Mutational analysis of an antibody Fv designed against a Vibrio ComF family protein

The target is a ComF family protein from an unclassified Vibrio, possibly a single domain of it: MSHESRLCGQCLKSPPPWHTMQCVGDYRYPLSLFIQKIKQQRQFWLLPPFIKMLQQHVPKPAPVLISVPMVWYQELWRGFNLSEMMAQQLSAACPDSQVQQQVFKKHLNTPKQKSLDRKSRQKNVRRAFSLQQAPHAKHVAIIDDVVTTGATVKHLSELLLEVGVEKIDIYCLCRTPN

The starting design is an antibody Fv: VH: QVQLVQSGAEVKKPGSSVKVSCKASGGTFSYYIYSWVRQAPGQGLEWMGSILPGYDDTNYAQKFQGRVTITADESTSTAYMELSSLRSEDTAVYYCARFDYWGFEHWGQGTLVTVSS VL: DIQMTQSPSSVSASVGDRVTITCRASQGVLFFLNWYQQKPGKAPKLLIYAADYLESGVPSRFSGSGSGTDFTLTISSLQPEDFATYYCQQIFNGMTFGQGTKVEIK

Numbering is sequential along each chain. Binder residues carry the prefix VH or VL, and unprefixed residues belong to the target. All structures and binding effects described here are computed, and none has been measured.

The site is largely helical. F44, W45, P48 and P49 form a nonpolar patch, met mainly by VH. L33, F34, K37 and Q43 face VL, while R42, F80, E84 and M85 face CDR-H2, and K52 meets CDR-H3. Each step mutates the current lead, initially the starting design, and is compared with it.

1. VH S50D + Y55M is predicted to be severely damaging. In the lead's CDR-H2, VH S50 lies against F44, while VH Y55 rests on F80, E84 and M85 and hydrogen-bonds to the backbone of E84 and M85. The variant cannot be placed reliably on the target. A charge beside F44 and the loss of the tyrosine are both plausible causes, but their effects cannot be separated.

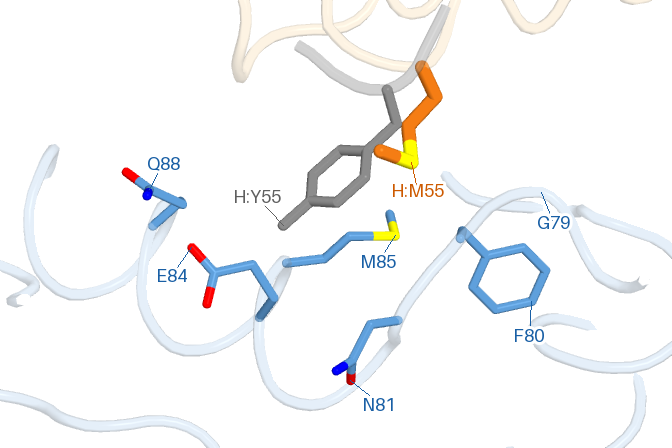
VH Y55M is shown near target F80, E84 and M85, with the old side chain gray, the new one orange and target residues blue. Dashes in these pictures mark polar contacts in a single prediction; only those that persist from model to model count as bonds in the text.

2. VH Y55N + N59D is also expected to do severe damage. VH N59, in CDR-H2, normally touches F44 and W45 and hydrogen-bonds to the backbone of Q41 and R42. No dependable binding geometry emerges for the variant. Aspartate lacks the amide's hydrogen-bond donor, and asparagine lacks the reach of VH Y55, so either mutation could be responsible.

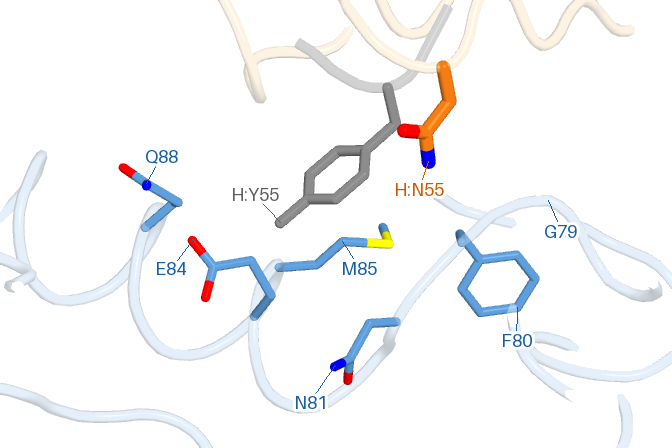
VH Y55N is shown with target F80, E84 and M85.

3. For VH I33L + T58L, the prediction is again strongly damaging. VH I33 of CDR-H1 sits against F44, W45 and P48, whereas VH T58 only grazes R42 and F44. The new contacts are too uncertain to interpret. Leucine's different branching may fit the patch poorly, although an effect of VH T58L on CDR-H2 cannot be excluded.

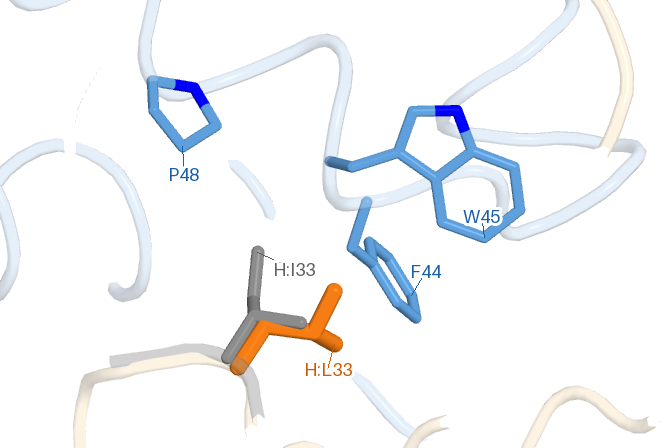
VH I33L is shown with target F44, W45 and P48.

4. VL I91L is predicted to be tolerated, and the lead is unchanged. This CDR-L3 position hydrogen-bonds to W45 through its backbone before and after, which may explain why a similar side chain serves equally well. Contacts gained elsewhere, including a hydrogen bond from VH Y31 to Q88, bring no clear benefit.

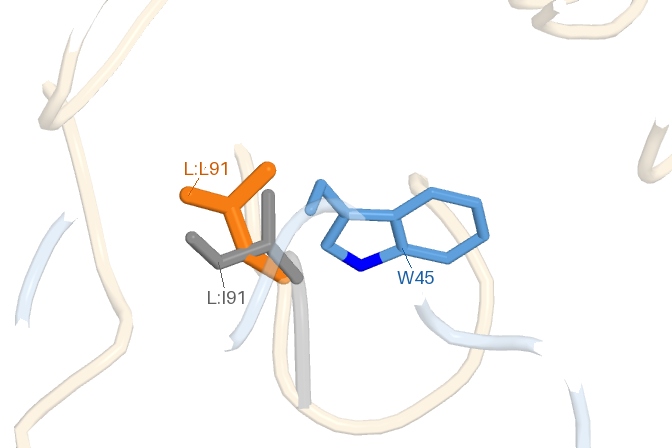
VL I91L is shown with target W45.

5. VH Y101D is computed to be highly damaging. The CDR-H3 tyrosine lies against K52, and although aspartate could in principle pair with that lysine, the variant has no trustworthy placement. The ring's broad surface may matter more here than a complementary charge.

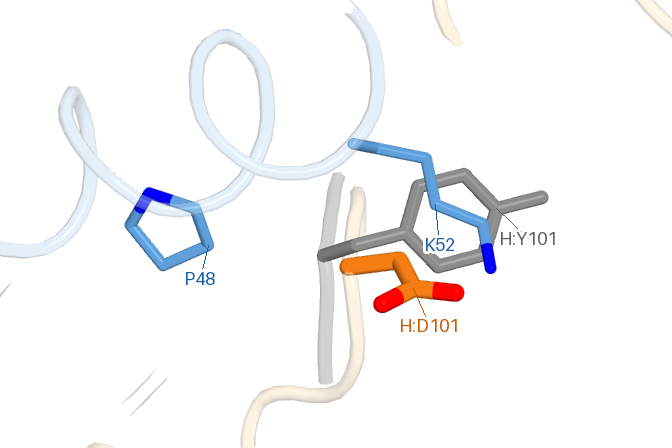
VH Y101D is shown near target P48 and K52, with the variant laid onto the earlier design's pose.

6. VH Y31Q + S50Y is predicted to be tolerated, but is not carried forward. In CDR-H1, glutamine keeps the contact with Q88. VH Y50 exchanges serine's contact with F44 for one with W45 and a hydrogen bond to the R42 backbone. Meanwhile, VH I33 loses P48, framework VH W47 loses W45, and VH Y55 loses its bond to the E84 backbone. Gains and losses appear to cancel.

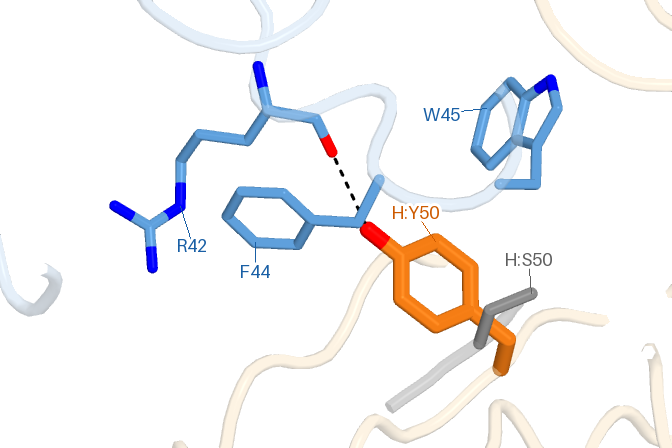
VH S50Y is shown with target R42, F44 and W45.

7. VL N93D is predicted to be strongly advantageous, and the variant becomes the current lead. The CDR-L3 asparagine hydrogen-bonds to Q43. Aspartate keeps that bond and adds a salt bridge with K37. The likely benefit is a complementary charge delivered with almost no change in shape.

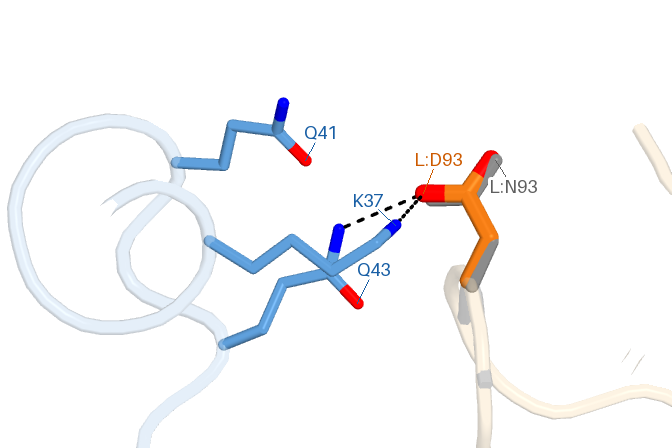
VL N93D is shown with target K37, Q41 and Q43.

8. VH W102Y + VL M95V has a damaging predicted effect. The CDR-H3 tyrosine retains tryptophan's contact with P49 and also reaches K52, while the CDR-L3 valine, like methionine, touches W45. The contacts alone do not explain the decline. Both replacements are smaller, and either may cover the nonpolar patch less completely.

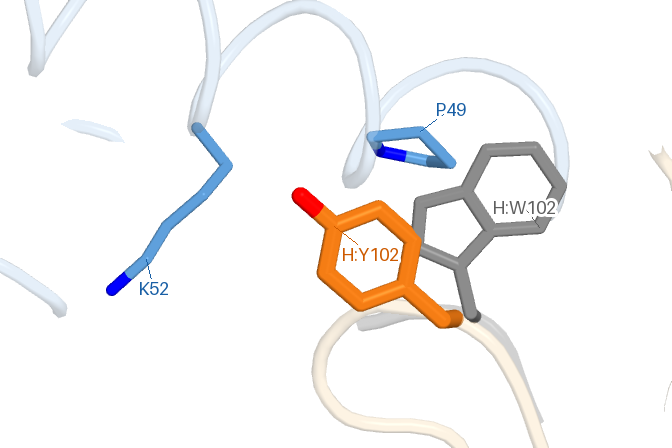
VH W102Y is shown with target P49 and K52.

9. VH Y101M is predicted to be severely damaging. Methionine preserves the contact with K52 and adds P48, and VH D57 now lies against R42, so no lost contact accounts for the result. A flexible chain may be a poor substitute for a rigid aromatic ring at this position.

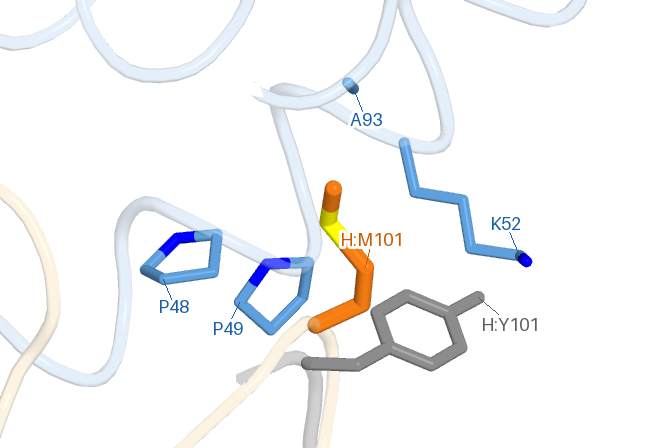
VH Y101M is shown with target P48, P49, K52 and A93.

10. VH Y101D, now made in the lead carrying VL N93D, remains highly damaging in the prediction. Aspartate leaves K52, touching W45 and L46 and hydrogen-bonding to W45. VH Y55 no longer rests on E84, nor VL F92 on K37, and the VL G94 backbone loses its bond to Q43. Replacing the ring with a charge seems to disturb the fit of both chains.

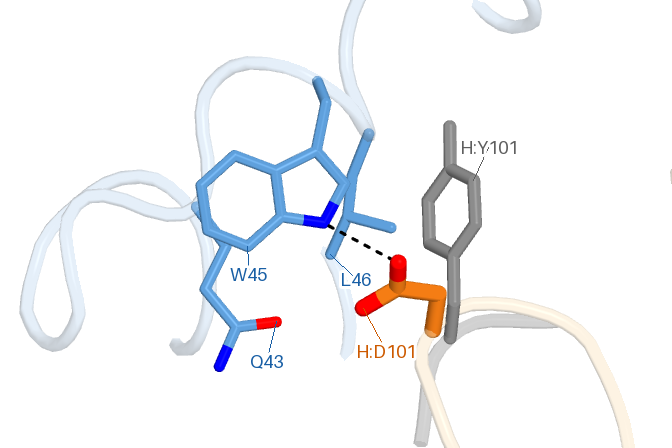
VH Y101D is shown near target Q43, W45 and L46, with the old binder laid onto the new pose.

11. VL G94K is expected to be tolerated, leaving the lead as it is. Glycine and lysine make the same backbone hydrogen bond to Q43. The added side chain finds no target partner, suggesting that this part of CDR-L3 has room for it but gains nothing from it.

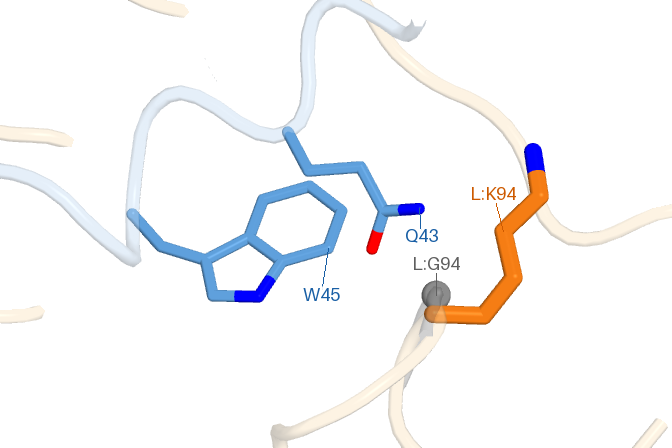
VL G94K is shown with target Q43 and W45.

12. VH D57L + VL E55Q is predicted to be advantageous, and both mutations join the current lead. In CDR-H2, leucine gives up aspartate's salt bridge with R42 but lies against that residue, keeps F44 and reaches F80. VH Y55 also gains a hydrogen bond to E84. Nonpolar contact with the phenylalanines may outweigh the lost charge pair. VL position 55, in CDR-L2, has no persistent target contact in either form, but neither mutation is tested alone, so credit remains uncertain.

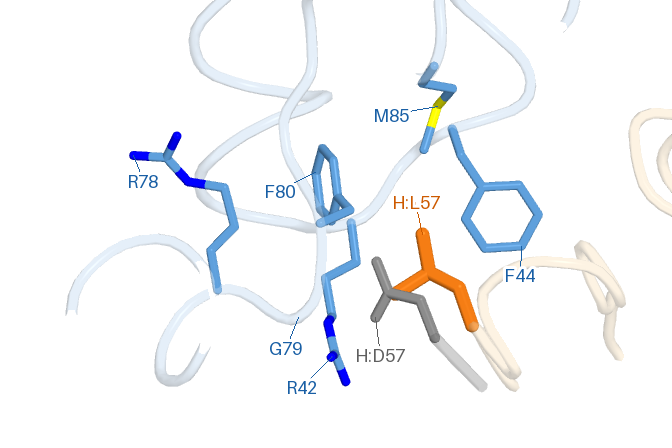
VH D57L is shown with target R42, F44 and F80.

13. VH L57W is modelled as damaging. Tryptophan retains R42 and F44, trades F80 for W45 and hydrogen-bonds to the R42 backbone. However, VH I33 parts from P48, VH W47 from W45 and VH S50 from F44. The bulky indole probably displaces its neighbours from the patch at a cost that its own contacts do not repay.

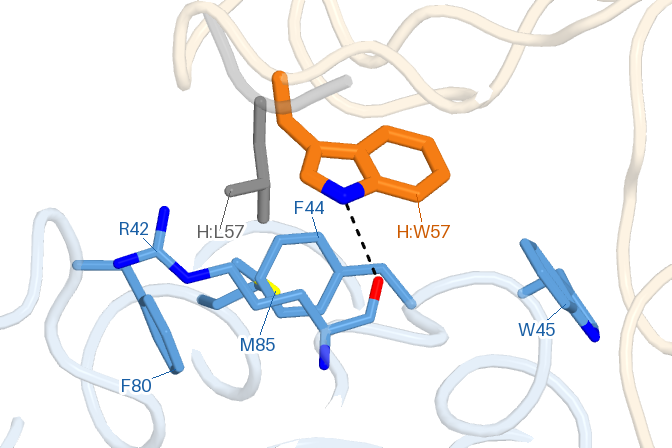
VH L57W is shown with target R42, F44, W45 and F80.

14. VH L57M is predicted to be tolerated and does not replace the lead. Methionine keeps leucine's contacts with R42, F44 and F80 and extends to M85 without clear gain. Either medium-sized nonpolar side chain appears to suit this surface.

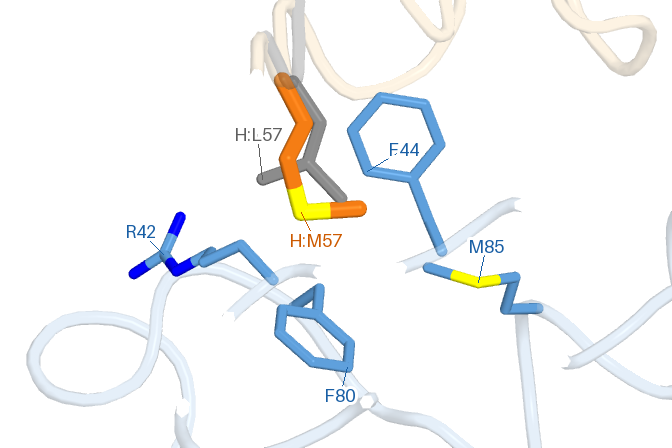
VH L57M is shown with target R42, F44, F80 and M85.

The best design overall comes from step 12 and carries VH D57L + VL E55Q + VL N93D: VH: QVQLVQSGAEVKKPGSSVKVSCKASGGTFSYYIYSWVRQAPGQGLEWMGSILPGYDLTNYAQKFQGRVTITADESTSTAYMELSSLRSEDTAVYYCARFDYWGFEHWGQGTLVTVSS VL: DIQMTQSPSSVSASVGDRVTITCRASQGVLFFLNWYQQKPGKAPKLLIYAADYLQSGVPSRFSGSGSGTDFTLTISSLQPEDFATYYCQQIFDGMTFGQGTKVEIK

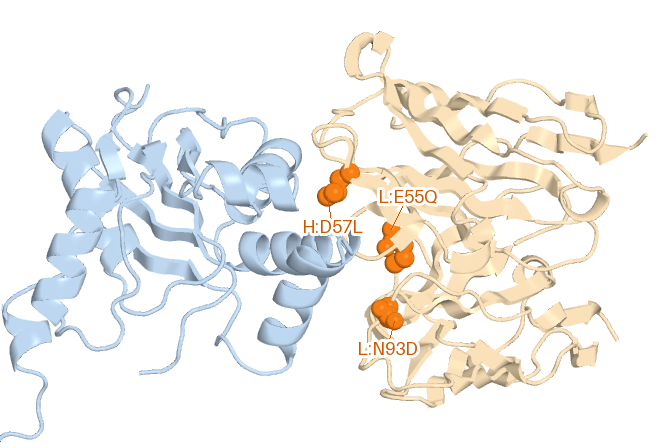
The final complex is shown with the target pale blue, the binder pale orange and the side chains that differ from the start as orange spheres.

Together, these mutations are predicted to be strongly advantageous relative to the start, and the interface is modelled with confidence. Its centre is nonpolar: VH I33, VH F99, VH W102 and VL M95 cover the patch from F44 to P49. On one flank, VL F32 and VL F92 meet F34, and on the other, VH L52 and VH Y55 meet M85.

The predictions most clearly favor aspartate at VL 93, pairing with K37 while keeping the bond to Q43, and tyrosine at VH 101, against K52. They also favor leucine or methionine at VH 57, beside F44 and F80. VL 91 and VL 94 bond through their backbones and accept the substitutions tried. Keeping VH I33, VH Y55, VH N59, VH W102 and VL M95 and avoiding aspartate at VH 50 appear prudent, though that evidence comes only from paired mutations. The predictions disfavor aspartate or methionine at VH 101 and the bulk of tryptophan at VH 57, even where these side chains make new contacts.